Nanobody design against a Slackia LysR family transcriptional regulator

Target sequence, possibly one domain of the regulator: MNTEHLRYFITTVETSSYAEAARILFITPEGVSKAIKTLEKDYGVPLFEKDGRNIRPTQNGLCFYRKAKQLADGLIDMREWSKNVKQGIRQDE

Starting nanobody, numbered sequentially along the chain: QVQLQESGGGLVQAGGSLKLSCTASGLTDSILILGWFRQIARKKREFVASINVLNGRTNYLDSVKGRFIISRDDAKNTLYLQMNSLKPEDTAVYYCAAGEFLNGWDDPSNYKYWGQGTQVTVSS

All structures and binding effects here are computed estimates, and none has been tested experimentally.

Q: The binder's Phe101, in CDR3, lies against target Asp51 and Arg56. What does Phe101 to Val do?

A: Predicted binding is about the same, so the starting design remains the parent sequence. Valine touches target Asp51 and Asn54, while neighboring binder residues gain contacts with target Ser16 and Ser17, perhaps compensating for the lost ring.

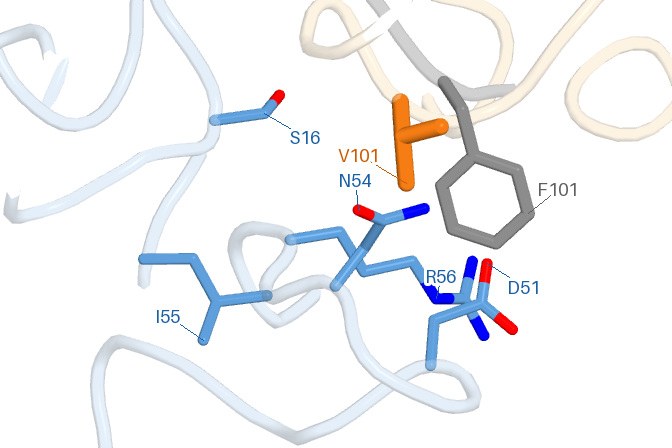
Phe101 to Val, with the old side chain gray, the new one orange, and target residues including Asp51, Asn54 and Arg56 blue. These views use one predicted model apiece and draw its polar contacts as dashes; the text counts only contacts that most of the models share.

Q: Binder Leu102, also in CDR3, rests on target Glu14 and Thr15. What follows from Leu102 to Gln?

A: Predicted affinity hardly moves, and the parent sequence stays. Glutamine keeps those contacts and adds a backbone hydrogen bond to target Ser16, suggesting that this position need not be hydrophobic.

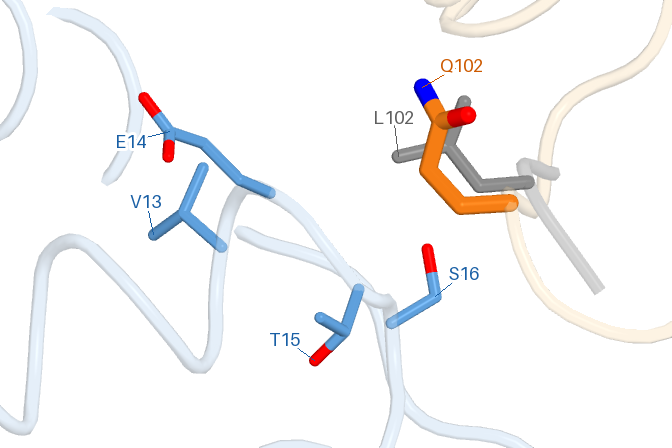
Leu102 to Gln beside target Glu14, Thr15 and Ser16.

Q: Binder Leu54, in CDR2, sits against target Val13, Glu14 and Tyr65. How does Leu54 to Asp fare together with Phe101 to Pro?

A: The modelled interface deteriorates sharply, leaving no reliable placement, and both replacements are dropped. Aspartate brings charge to a partly hydrophobic patch and proline constrains the loop, so either could be responsible.

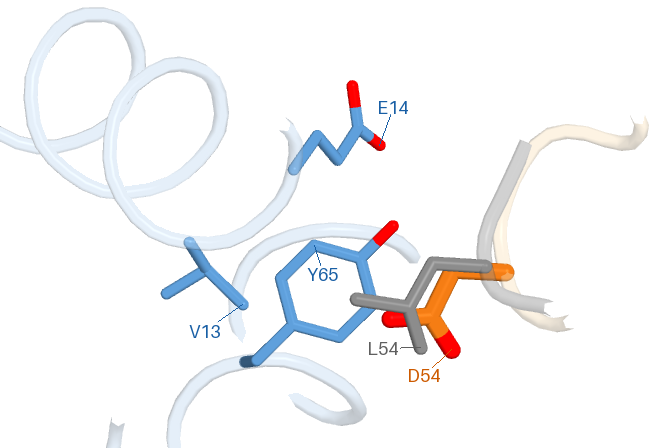
Leu54 to Asp, overlaid on the parent's pose, near target Val13, Glu14 and Tyr65.

Q: Binder Leu32, in CDR1, contacts target Pro57, and binder Asn55, in CDR2, grazes target Glu14. What about Leu32 to Ile with Asn55 to Leu?

A: Predicted binding is much weaker, and the pair is discarded. With no dependable pose, the effects of altered branching at 32 and lost polarity at 55 cannot be separated.

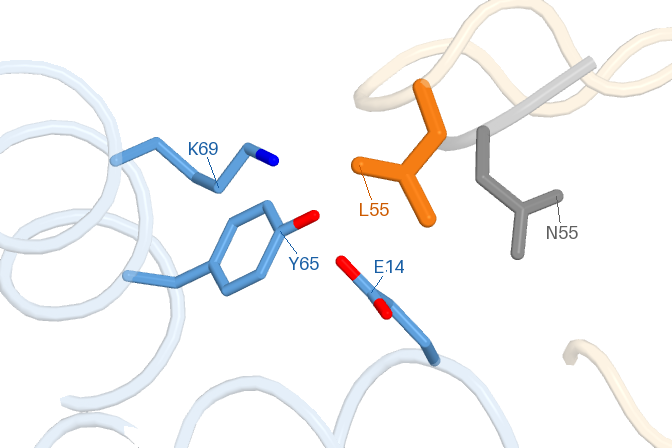
Asn55 to Leu near target Glu14, Tyr65 and Lys69.

Q: Binder Leu54 and Phe101 cover the target's Val13 and Arg56 patches, respectively. What happens with Leu54 to Gln plus Phe101 to Tyr?

A: Predicted affinity falls steeply, so neither is kept. The binder's position becomes uncertain. Both replacements add polar groups to nonpolar side chains, but neither is tested alone.

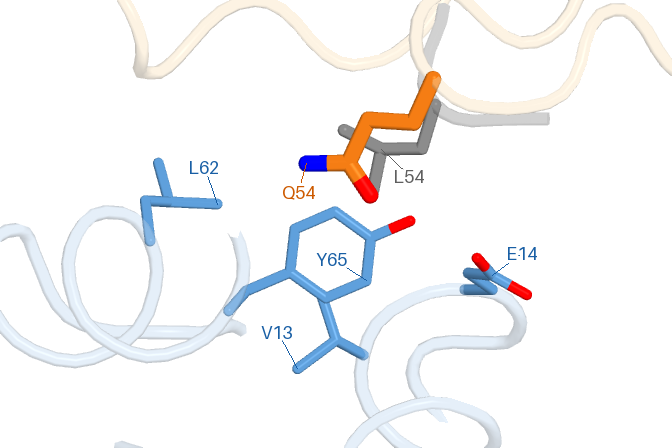
Leu54 to Gln, overlaid on the parent's pose, near target Val13, Glu14 and Tyr65.

Q: Binder Asn55 only brushes target Glu14. What does Asn55 to Asp do?

A: The modelled interaction gets weaker, and asparagine stays. No trustworthy pose emerges, though repulsion between the new carboxylate and the target's glutamate is plausible.

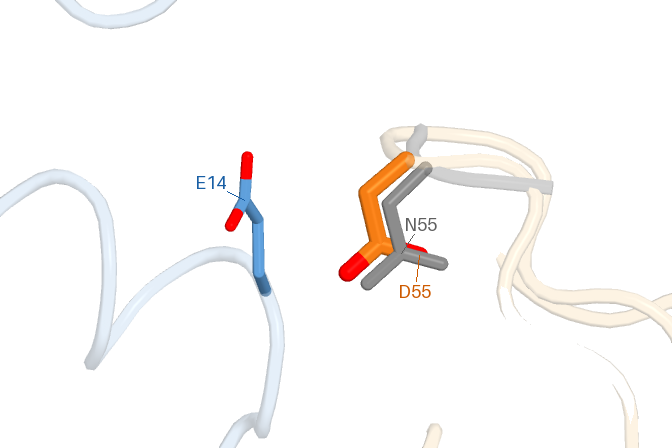
Asn55 to Asp beside target Glu14.

Q: Binder Asn110, in CDR3, has no consistent contact with the target. What comes of Asn110 to Arg?

A: The modelled interface improves, and this becomes the parent sequence. Arginine forms a salt bridge with target Asp51, probably because it has the reach and charge that asparagine lacks. Binder Arg57 also pairs with target Glu20.

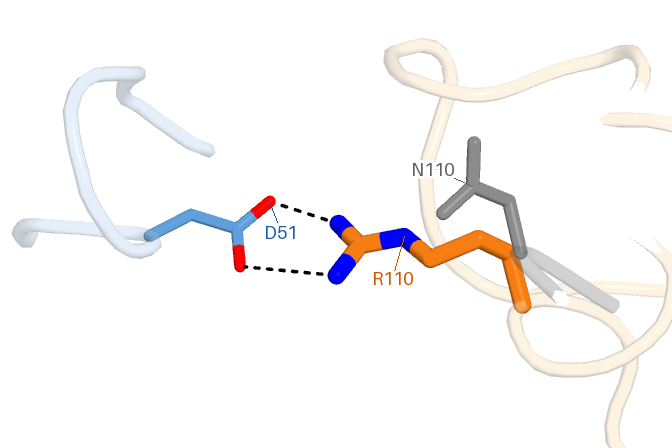
Asn110 to Arg beside target Asp51.

Q: Binder Ser30, in CDR1, skims target Gln59 and Leu62, while binder Leu102 now touches target Glu14 and Ser16. How does Ser30 to Arg fare with Leu102 to Ala?

A: Predicted affinity rises, and both are carried forward. Arg30 forms a salt bridge with target Glu49 and a backbone hydrogen bond to target Arg56, despite their like charges. Ala102 rests on target Thr15 and makes a backbone hydrogen bond to target Ser16. Binder Asp29 and Asn55 gain hydrogen bonds to target Gln59 and Glu14, respectively, while the pairing with target Glu20 is among the contacts lost. Neither replacement can be credited alone.

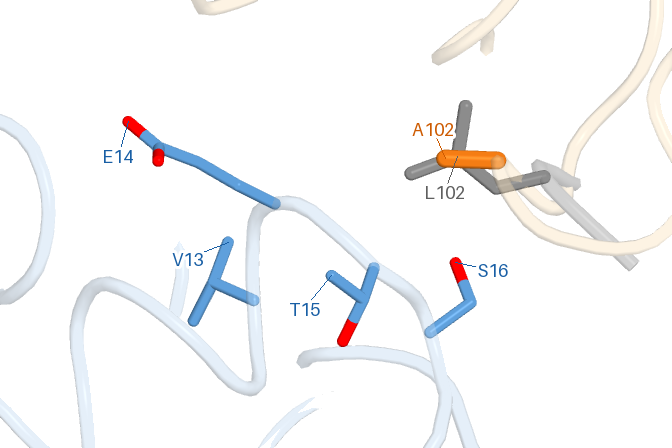
Leu102 to Ala beside target Glu14, Thr15 and Ser16.

Q: Binder Asn103, in CDR3, shares a backbone-to-backbone hydrogen bond with target Thr15 and nestles against target Ser16 and Ser17. What does Asn103 to Tyr do?

A: Predicted binding is far weaker, so the parent sequence stands. Tyrosine keeps the backbone bond but trades target Ser16 for Glu20. Its ring may suit this small polar site poorly.

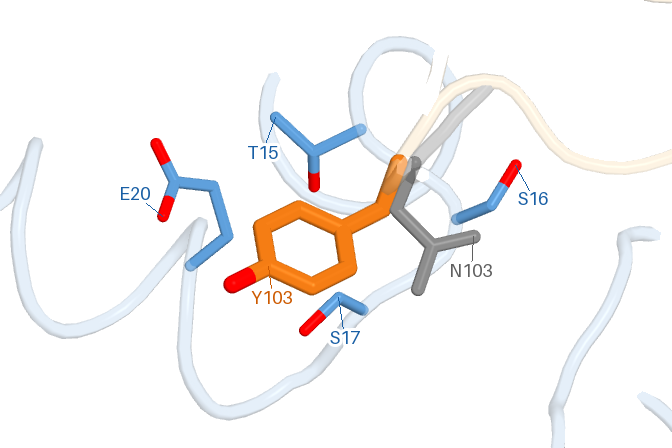
Asn103 to Tyr among target Thr15, Ser16, Ser17 and Glu20.

Q: Binder Asn55 now hydrogen-bonds to target Glu14. What is the effect of Asn55 to Gln?

A: Predicted affinity falls, and the replacement is dropped. Glutamine touches the glutamate without the hydrogen bond, suggesting that the extra methylene misplaces the amide.

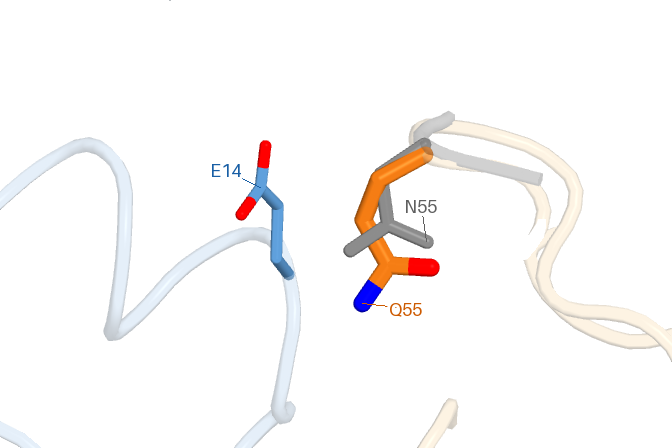
Asn55 to Gln beside target Glu14.

Q: Binder Asn103 lies along target Thr15, Ser16 and Ser17. How does Asn103 to Thr compare?

A: The modelled interaction gets weaker, and asparagine is retained. Threonine keeps the backbone bond but leaves target Ser16, and binder Asp29 loses its bond to target Gln59. Being small and polar is apparently not enough.

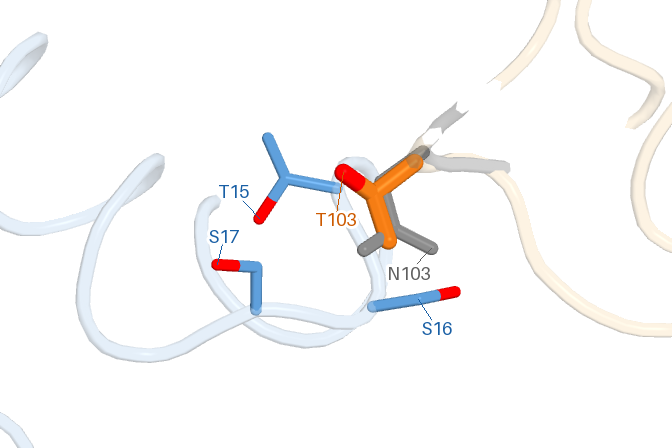
Asn103 to Thr beside target Thr15, Ser16 and Ser17.

Q: Binder Arg30 engages target Glu49 and Arg56. What follows from Arg30 to Tyr?

A: The modelled interface deteriorates, so arginine stays. Tyrosine lies against target Gln59 and Leu62 instead, hydrogen-bonding to the Gln59 backbone. That seems not to repay the loss of arginine's contacts and binder Asp29's bond to target Gln59.

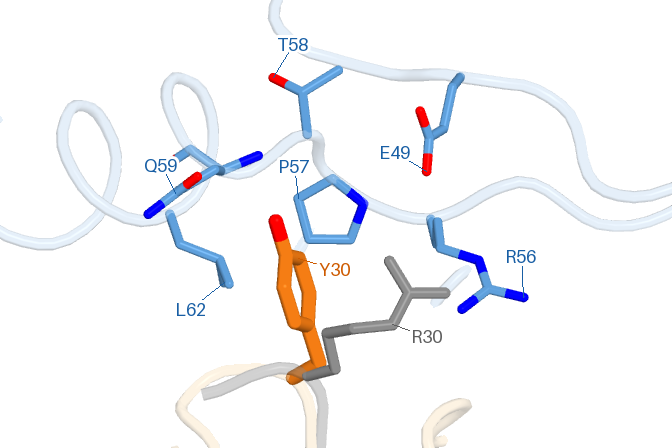
Arg30 to Tyr among target Glu49, Arg56, Gln59 and Leu62.

Q: Binder Phe101 now spans target Ser16, Asp51, Asn54, Ile55 and Arg56. What happens with Phe101 to Asp?

A: Predicted affinity drops a long way, and the replacement is rejected. The packing disappears, aspartate sits near the similarly charged target Asp51, and the binder shifts. Since valine was tolerated earlier, nonpolar character probably matters more than the ring itself.

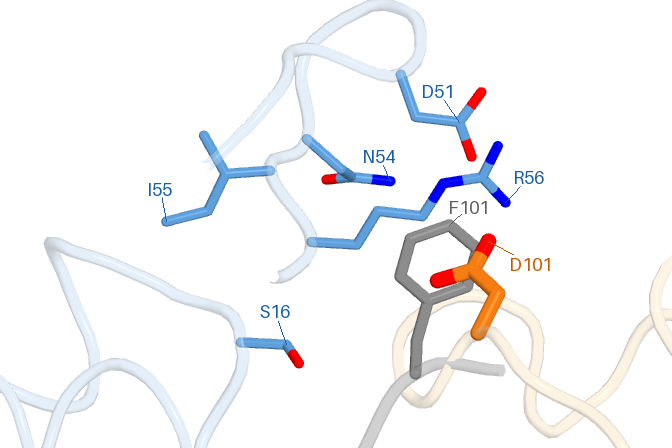
Phe101 to Asp near target Asp51, Asn54, Ile55 and Arg56.

Q: Binder Ala102 touches target Thr15 and bonds through the backbone to target Ser16. What does Ala102 to Tyr do?

A: Predicted binding is weaker, and alanine remains. Tyrosine makes the same contacts, so they do not explain the decline.

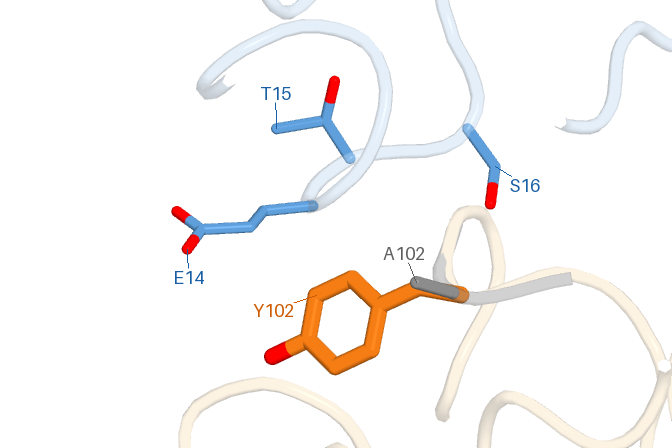
Ala102 to Tyr beside target Glu14, Thr15 and Ser16.

Q: Binder Asn55 rests on target Glu14 and hydrogen-bonds to it. What about Asn55 to Tyr?

A: The modelled interaction gets much weaker, leaving the parent sequence in place. Tyrosine touches the glutamate but loses the bond, and binder Leu54 loses contact with that residue. The ring may crowd its neighbor.

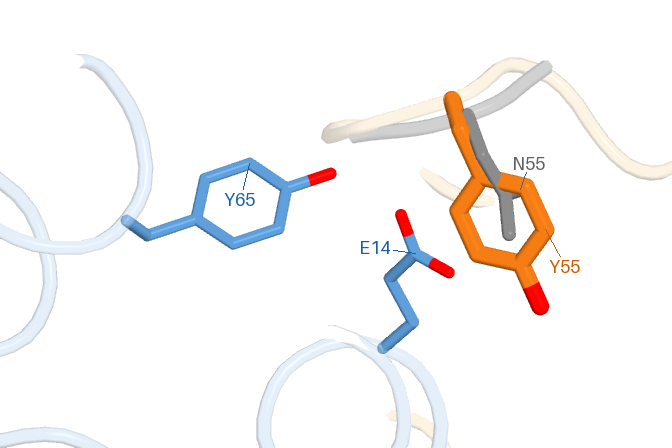
Asn55 to Tyr near target Glu14 and Tyr65.

Q: Binder Asn103 sits against the target's Ser16 and Ser17 loop. How does Asn103 to Phe fare?

A: The modelled interface deteriorates greatly, and the replacement is discarded. Like tyrosine, phenylalanine keeps the backbone bond to target Thr15 but exchanges target Ser16 for Glu20. The ring, rather than tyrosine's hydroxyl, therefore seems to be the difficulty.

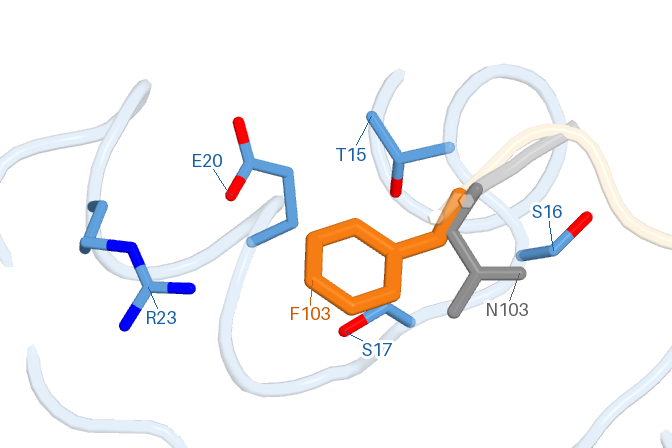
Asn103 to Phe near target Ser16, Ser17, Glu20 and Arg23.

Q: Binder Glu100, in CDR3, forms a salt bridge with target Arg56. What comes of Glu100 to Asn?

A: Predicted affinity falls, so glutamate stays. The shorter, neutral asparagine scarcely reaches the arginine. A new hydrogen bond from binder Arg30 to the backbone of target Pro57 apparently cannot replace the charge pair.

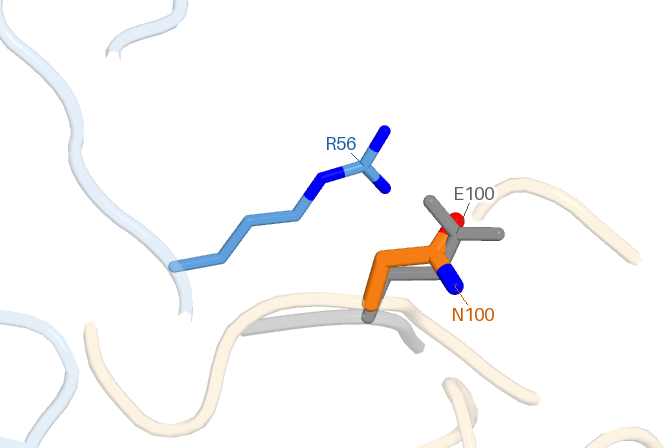
Glu100 to Asn beside target Arg56.

Q: Binder Leu32 rests on target Pro57. What does Leu32 to Met do?

A: Predicted binding is stronger, and this becomes the parent sequence. Methionine touches the same proline, while binder Arg30 loses its salt bridge with target Glu49. These contacts do not explain the gain, though a flexible, unbranched side chain may fit better.

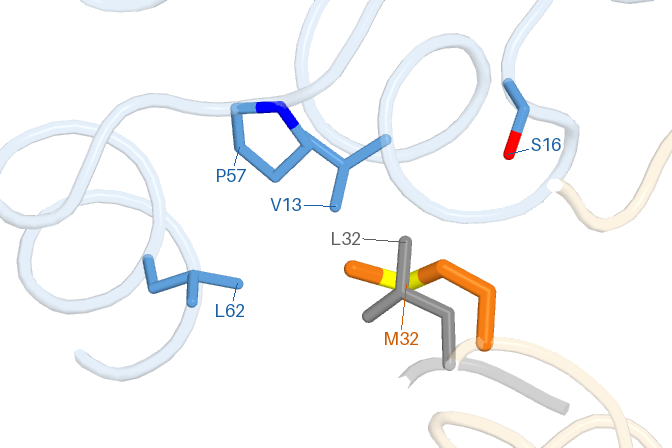
Leu32 to Met near target Val13, Ser16, Pro57 and Leu62.

Q: Binder Met32 contacts target Pro57, and binder Asn103 lines target Thr15, Ser16 and Ser17. What happens with Met32 to Thr plus Asn103 to Leu?

A: The modelled interaction gets far weaker, with no credible pose, and both are dropped. The result fits the sensitivity of position 103, but shortening residue 32 may also contribute.

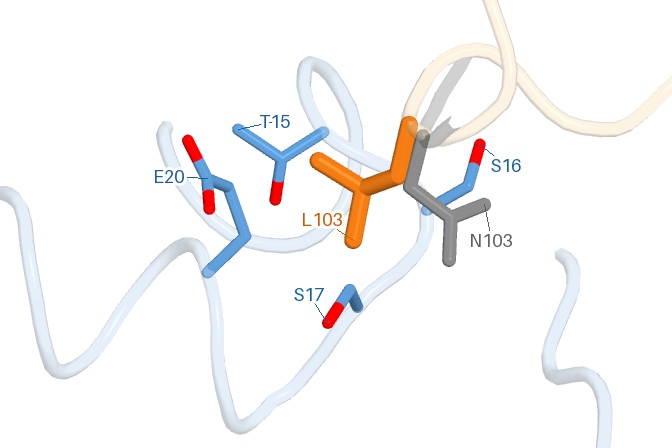
Asn103 to Leu, overlaid on the parent's pose, near target Thr15, Ser16, Ser17 and Glu20.

The best design comes from the Leu32 to Met round and also carries Ser30 to Arg, Leu102 to Ala and Asn110 to Arg. Its interface is confidently modelled, and its predicted binding is far stronger than at the start.

Final sequence: QVQLQESGGGLVQAGGSLKLSCTASGLTDRIMILGWFRQIARKKREFVASINVLNGRTNYLDSVKGRFIISRDDAKNTLYLQMNSLKPEDTAVYYCAAGEFANGWDDPSRYKYWGQGTQVTVSS

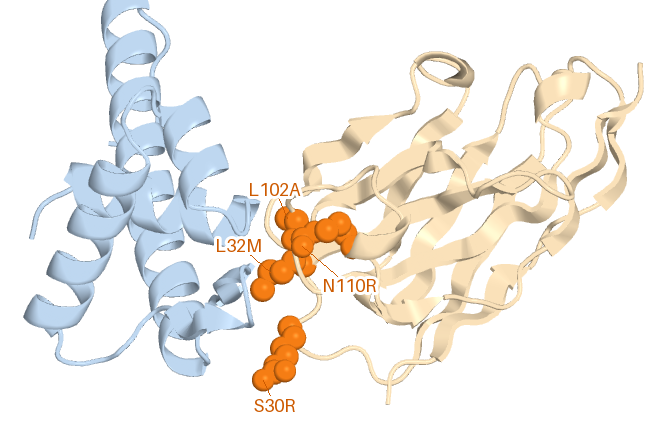
The final complex, with the target pale blue, the binder pale orange, and side chains that differ from the start as orange spheres.

For this target, the predictions favor nonpolar binder side chains at the main packing sites: Met32 on target Pro57, Phe101 across the target's Asp51 to Arg56 stretch, and probably Leu54 on target Val13 and Tyr65, although that leucine is only ever replaced in pairs. Along target Glu14 to Ser17, they favor compact binder residues: Asn55 and Asn103, which outperform every alternative tried, the unvaried Asn52, and alanine over tyrosine at 102.

They also favor binder Glu100 opposite target Arg56, and arginine at binder positions 30 and 110. In the final model, Arg30 lies against target Arg56 and Arg110 hydrogen-bonds to target Asn54, so their value may not depend on their earlier salt bridges. The predictions argue against aspartate at binder positions 55 and 101, removing the charge at 100, and the aromatic rings tried at 30, 55, 102 and 103.